Nanobody substitutions against a MarR family regulator

An aspartate on a target helix, with two tyrosines and a valine of the binder gathered around it, is the most distinctive residue of this site. The target is a DNA-binding MarR family transcriptional regulator from Actinomycetes, and the binder is a 116-residue nanobody. All structures and effects on binding described here are computed, and none has been checked by experiment.

Target sequence: MQDDPAAGPAAELSVLLGPLRRKVLRRSRELAGLPDLPEAQVELLRLLAERGPLTPSQLAATLRLARSTISNLLRTTGAAGLTERAPGGGDLRVVSVSATAAALTLLARYDRASATTVASAAARLSAEERASLPALVAVVGRLLEVLDAEDGSRGEDDRAPGPMSDLGRRTR

Starting nanobody: QLQLVESGGGLVQAGGSMRLSCAASGAIYGKAMGWHRQAPGKQRELVAAIFYVVTKYDDSVKGRFTISRDNTKNTVYLQMNSLKVEDTAVYYCARSKWFDSDPRYWGQGTQVTVSS

Here is the predicted structure of the unmutated complex.
Amino acid sequence: MQDDPAAGPAAELSVLLGPLRRKVLRRSRELAGLPDLPEAQVELLRLLAERGPLTPSQLAATLRLARSTISNLLRTTGAAGLTERAPGGGDLRVVSVSATAAALTLLARYDRASATTVASAAARLSAEERASLPALVAVVGRLLEVLDAEDGSRGEDDRAPGPMSDLGRRTR
Amino acid sequence: QLQLVESGGGLVQAGGSMRLSCAASGAIYGKAMGWHRQAPGKQRELVAAIFYVVTKYDDSVKGRFTISRDNTKNTVYLQMNSLKVEDTAVYYCARSKWFDSDPRYWGQGTQVTVSS
Repeated sequence: MQDDPAAGPAAELSVLLGPLRRKVLRRSRELAGLPDLPEAQVELLRLLAERGPLTPSQLAATLRLARSTISNLLRTTGAAGLTERAPGGGDLRVVSVSATAAALTLLARYDRASATTVASAAARLSAEERASLPALVAVVGRLLEVLDAEDGSRGEDDRAPGPMSDLGRRTR
Repeated sequence: QLQLVESGGGLVQAGGSMRLSCAASGAIYGKAMGWHRQAPGKQRELVAAIFYVVTKYDDSVKGRFTISRDNTKNTVYLQMNSLKVEDTAVYYCARSKWFDSDPRYWGQGTQVTVSS
């Protein structure tokens, strides 16, 4: 007898992720009074903060957006002081972009508001429900590791040194 | 390849304070950063970790140690207060992709010695 991929706890989790994220985001922005930046701008800033400096071509490929969309996002975020041209690139004909200190500060405010929102909601759970959160967090973290391995992403993390990381088999 | 360089270690009297720094050669935003320590003859153990704004601590250091980060300087800090002789160890900075993932990058370590 084969399992139905549309049934069970994994399938239930998959349909909950979107609504949960949207409720946390909306509540965080309302409670903290944060700027209501378009989601595309926030995603651009997070990518640059994590992996920048990046060229417009690299941004378009990673975000899966048209080059014209990237150009408009960079113009808008640049005018707001959130992105800037990266100095000292190896190829002078290629313009790289970085997130500014103002962008990093704004992202930290978003991250703090999100954590506060979830913590406040979690405080209203039963003691039994709260006791389950560590296991839930661990499972979600393992899922992220598995999905990273399947994506074949080649960031600096994929070049981790030494066998110390080999003891944590994530795909078993 | 990312490099992590610890500094700020040394000799301190019990009850004293010390601040460790870890400078990264690349971006630390969106990555889990942590401090581990290894006392002579013991296994390396996690002391404190930070992922975005979320922190966690080993029970033995809660209330005495504070991890923090400055993403503009790509630097992680460990403020250690009310130091005890048992805190004597080599302290290592580490970076992981996710909060509970095994570290993929390690610093060289900095010695902290707490004298009675």

Residues are numbered sequentially along each chain, without an antibody numbering scheme. That aspartate is target D111, which meets binder Y29 of CDR1 and Y52 and V53 of CDR2. In CDR3, W98 lies against target L144, E145 and D148. The binder's K31, R95 and K97 form salt bridges with acidic side chains, while its R104 and Y105 hydrogen-bond to the target backbone.

Each variant is made from, and compared with, the best design so far, called the reference. The starting nanobody is the first reference.

What happens when K31D, R95Y and R104K are made together?

Prediction: The variant is expected to be a far weaker binder. In the reference, K31 pairs with target E50 and D157, R95 pairs with target E156 and D157, and R104 bonds to the D157 backbone. The variant cannot be placed reliably on the target. Altered charge or the bulk of tyrosine could contribute, but the causes cannot be separated. The reference stays.

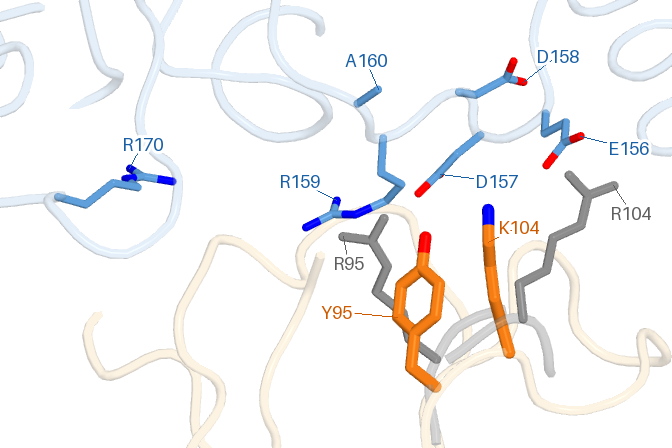
R104K and R95Y near target E156, D157 and A160, with old side chains in gray, new ones in orange and target residues in blue. Only one of the repeated predictions is pictured each time, with dashes for its possible hydrogen bonds; some don't hold up in repeat predictions, and the text doesn't count them.

How does the pair K31E and R95S compare?

Prediction: This one is expected to bind about as well as the reference, which is kept. Both positions give up their salt bridges, the nanobody shifts, and other contacts with target D157 disappear. These bridges therefore seem dispensable, and their loss alone is unlikely to explain the previous result.

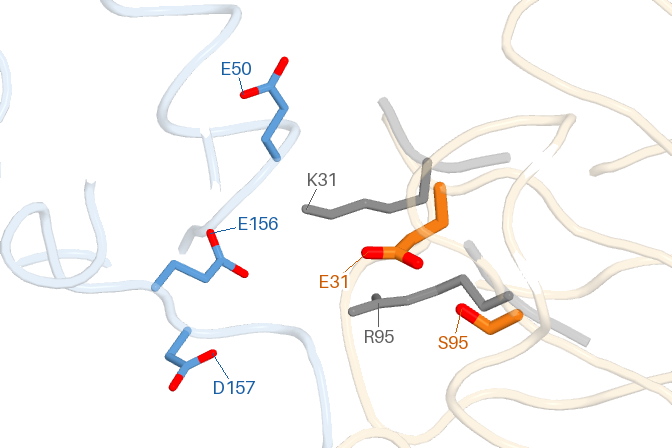
K31E and R95S beside target E50, E156 and D157.

What does Y52A do in CDR2?

Prediction: A weaker binder is expected, so Y52 stays. The tyrosine rests against target D111, which alanine hardly reaches. The nanobody moves, and its K31, K97 and R104 lose contacts with target D157. The ring may help set the angle at which the whole binder sits.

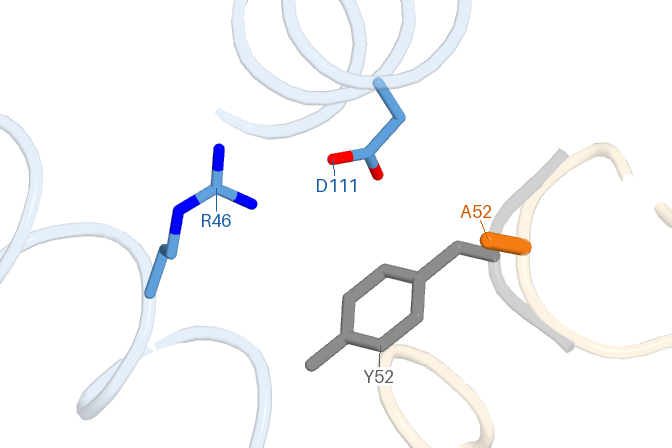
Y52A beside target R46 and D111.

What follows from combining A27G, Y29R and Y105N?

Prediction: The combination is expected to be a much weaker binder and is set aside. In the reference, A27 only grazes the target, but Y29 hydrogen-bonds to target R46 and D111 and lies against A49, E50 and L107. Binder Y105 bonds to the backbone of target E156. No dependable pose emerges for the variant. Arginine in place of a ring near target R46 is a plausible cause, though it is not isolated here.

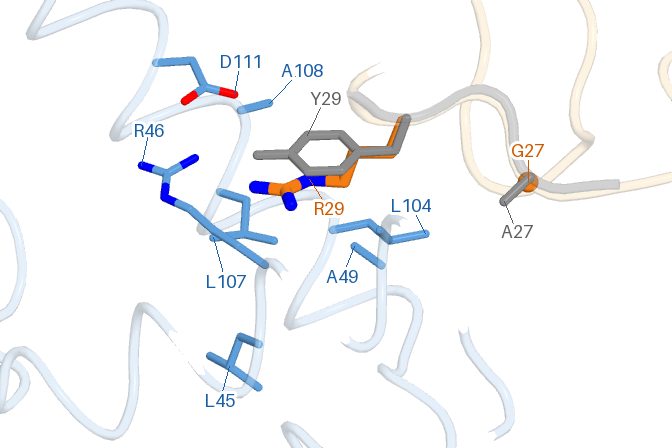
Y29R and A27G overlaid on the reference pose, near target R46, A49, L107 and D111.

How does the smaller ring of W98Y fare in CDR3?

Prediction: The variant is expected to be a stronger binder and becomes the reference. Like tryptophan, tyrosine contacts target L144, E145 and D148 and hydrogen-bonds to D148. Elsewhere, V53 gains contact with target A108, while Y29 loses its bond to target R46, and K97 and R104 lose contacts with target D157. The smaller ring may fit the helix more easily, but the contacts do not explain the gain.

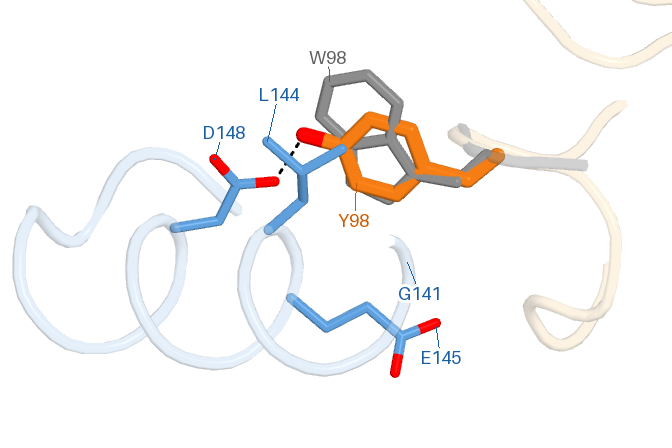
W98Y against target G141, L144, E145 and D148.

What is the effect of Y29D alone?

Prediction: It is expected to give a far weaker binder, and Y29 is retained. The reference tyrosine hydrogen-bonds to target D111, whereas the variant finds no convincing placement. Aspartate lacks both the ring and the hydroxyl donor, and its negative charge is probably unwelcome near D111.

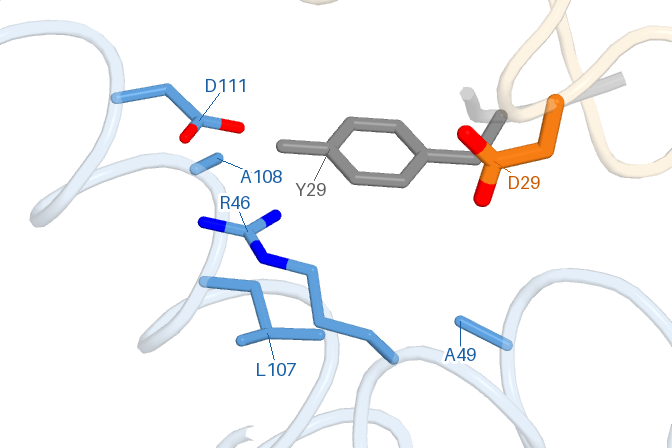
Y29D among target R46, A49, L107, A108 and D111.

What if V53A and R104T shorten two side chains at once?

Prediction: A stronger binder is expected, and both substitutions enter the reference. V53 touches target A108 and D111, while alanine sits against D111 and R112. Threonine gives up the contact R104 makes with target A160. Meanwhile, binder Y29 regains its bond to target R46 and settles against E50 and D111. A smaller residue at position 53 may let the neighboring loops seat better, although neither substitution can be credited alone.

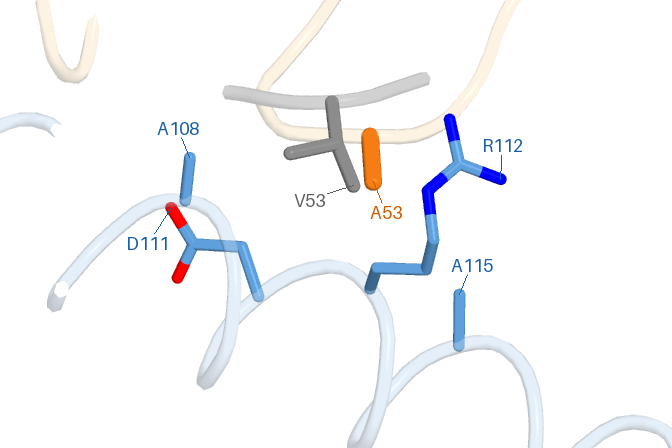
V53A beside target A108, D111, R112 and A115.

How does Y52S, which keeps a hydroxyl without the ring, compare?

Prediction: The serine variant is expected to be a weaker binder and is dropped. In this reference, Y52 hydrogen-bonds to target E50 and leans on D111. Serine touches D111 and bonds to it, but the pose changes and binder Y29 no longer packs against that aspartate. The new hydrogen bond apparently cannot replace the ring's size and reach.

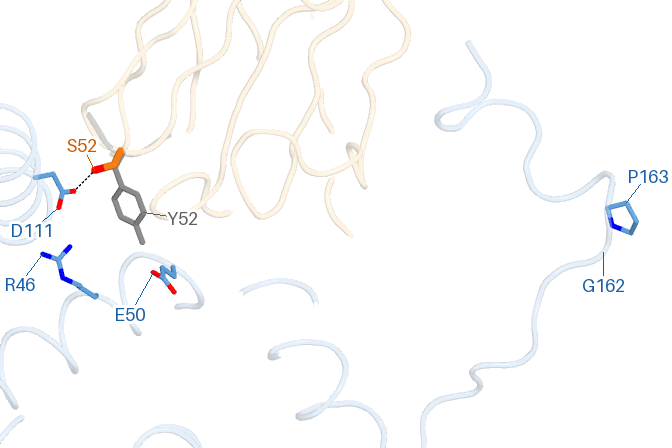
Y52S near target R46, E50 and D111.

What comes of F51M, Y52D and D100E together?

Prediction: They are expected to make a weaker binder, leaving the reference unchanged. Position 51 has no lasting target contact with either side chain, and binder E100 only brushes target V137 and A138. Binder D52 loses the tyrosine's bond to target E50 and brings a negative charge close to D111, and the nanobody shifts. Repulsion may contribute, but ring loss is what all the weaker position 52 variants share.

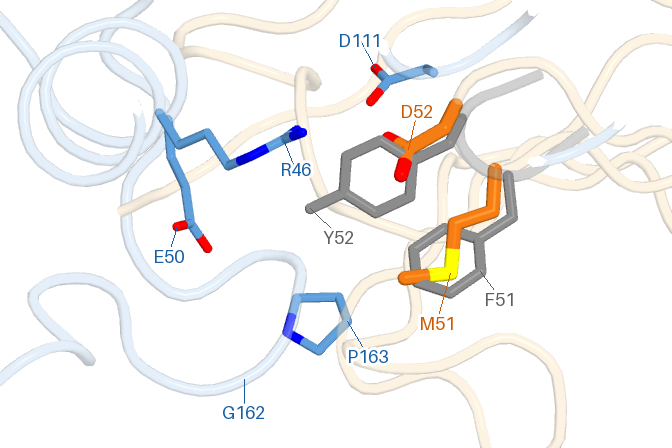
Y52D and F51M near target R46, E50 and D111.

How does the design respond to T55P, K56R and T104R?

Prediction: It is expected to be a stronger binder, and all three substitutions carry forward. The restored R104 lies against target D157 and P161, where threonine makes no stable contact. Binder P55 stays clear of the target, and R56 just reaches target V137. Binder D100 gains contact with target A138, while Y29 and K97 lose some packing. Arginine's reach at 104 is the most visible addition, but an earlier improved variant removes that same arginine, so the CDR2 changes may matter too.

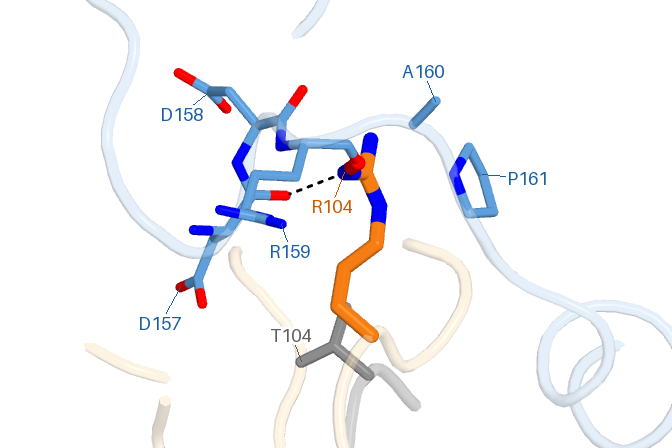
T104R alongside target D157, D158, R159, A160 and P161.

What does the larger ring of Y29W do?

Prediction: The result is expected to be a much weaker binder, so tyrosine stays. Tryptophan contacts target A49, L107, A108 and D111 but loses tyrosine's hydrogen bonds to R46 and D111. The nanobody moves, and its framework T72 comes away from target L104. Aromatic surface alone seems insufficient in a spot that suits tyrosine's size and its hydroxyl, which can both donate and accept a hydrogen bond.

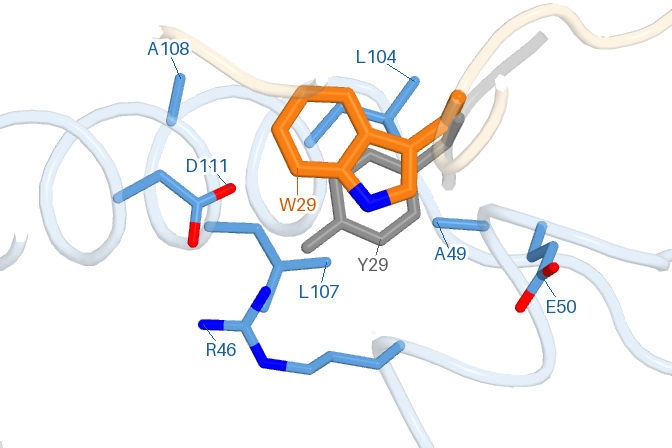
Y29W among target R46, A49, L104, L107, A108 and D111.

Where does a variant with Y29R, Y98L and D100N stand?

Prediction: A far weaker binder is expected, and none of these is kept. The substitutions remove the Y29 hydroxyl between target R46 and D111, remove the Y98 hydroxyl that bonds to target D148, and alter the residue facing target A138. The resulting pose is too uncertain to read. The outcome matches the other replacements of Y29, though the accompanying changes may add to it.

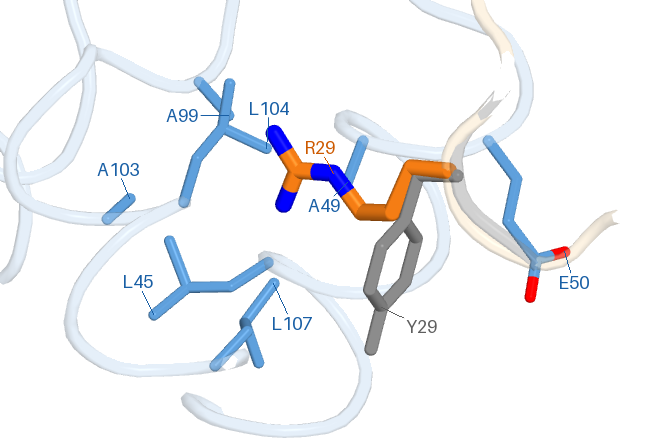
Y29R overlaid on the reference pose, near target L45, A49, E50, L104 and L107.

What happens with R104K on its own?

Prediction: The variant is expected to be a comparable binder, and the reference keeps arginine. R104 rests on target D157 and P161, whereas lysine only skims A160 and P161 in a shifted pose. Arginine's particular contacts thus appear to add little, which also makes R104K an unlikely sole cause of the first variant's result.

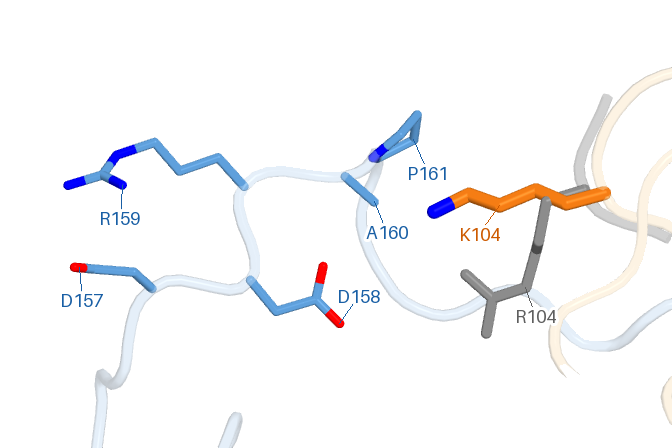
R104K alongside target D157, A160 and P161.

What if two CDR3 tyrosines change, through Y98N and Y105F?

Prediction: This pair is expected to yield a weaker binder and is not adopted. Asparagine makes only glancing contact with target G141 and E145, losing the ring's packing against L144 and the bond to D148. Binder K97 also loses its salt bridge to D148. Phenylalanine cannot hydrogen-bond to the backbone of target E156 and lies against R159 instead. Either substitution could be responsible.

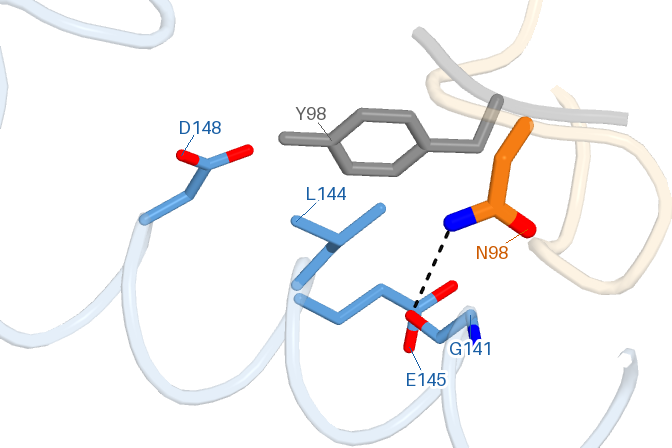
Y98N facing target G141, L144, E145 and D148.

How does Y105V alone compare?

Prediction: It is expected to be neither a stronger nor a weaker binder, so the reference stands. Valine loses tyrosine's backbone bond and its packing against target E156 and D157. The pose adjusts, and binder K97 gains packing against target D148. Since Y105 seems replaceable, Y98N is the likelier cause of the preceding loss.

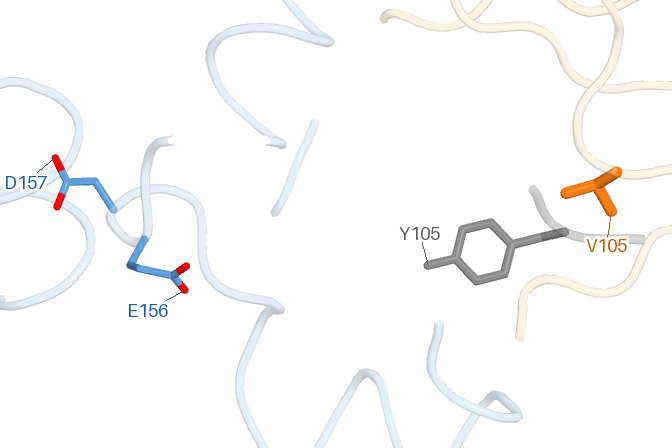
Y105V near target E156 and D157.

The best design overall carries V53A, T55P, K56R and W98Y. It is expected to be a far stronger binder than the starting nanobody, and its interface is modelled with moderate confidence.

Final nanobody: QLQLVESGGGLVQAGGSMRLSCAASGAIYGKAMGWHRQAPGKQRELVAAIFYAVPRYDDSVKGRFTISRDNTKNTVYLQMNSLKVEDTAVYYCARSKYFDSDPRYWGQGTQVTVSS

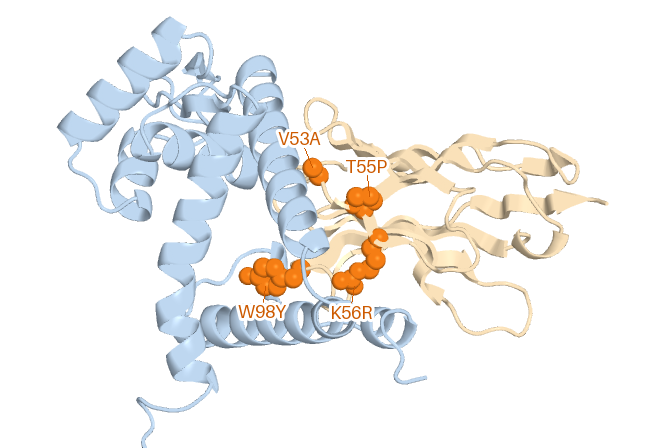
The whole final complex, with the target in pale blue, the binder in pale orange and the side chains that differ from the start as orange spheres.

The predictions favor tyrosines at binder positions 29, 52 and 98. Y29 appears the most demanding, linking target R46 and D111 while its ring lies against A49, E50 and L107. Y52 supplies another ring against target D111. Y98 covers target L144 and E145 and bonds to D148, and is preferred to tryptophan. Alanine at 53, proline at 55 and arginine at 56 are favored only as parts of combined changes.

The binder's contacts with the acidic stretch around target D157 look more negotiable, since K31E with R95S, R104K and Y105V each leave predicted binding about level. The models argue against a charged residue or tryptophan at 29 and against a small or acidic residue at 52. Less directly, they also disfavor giving up the hydrogen-bonding ring at 98.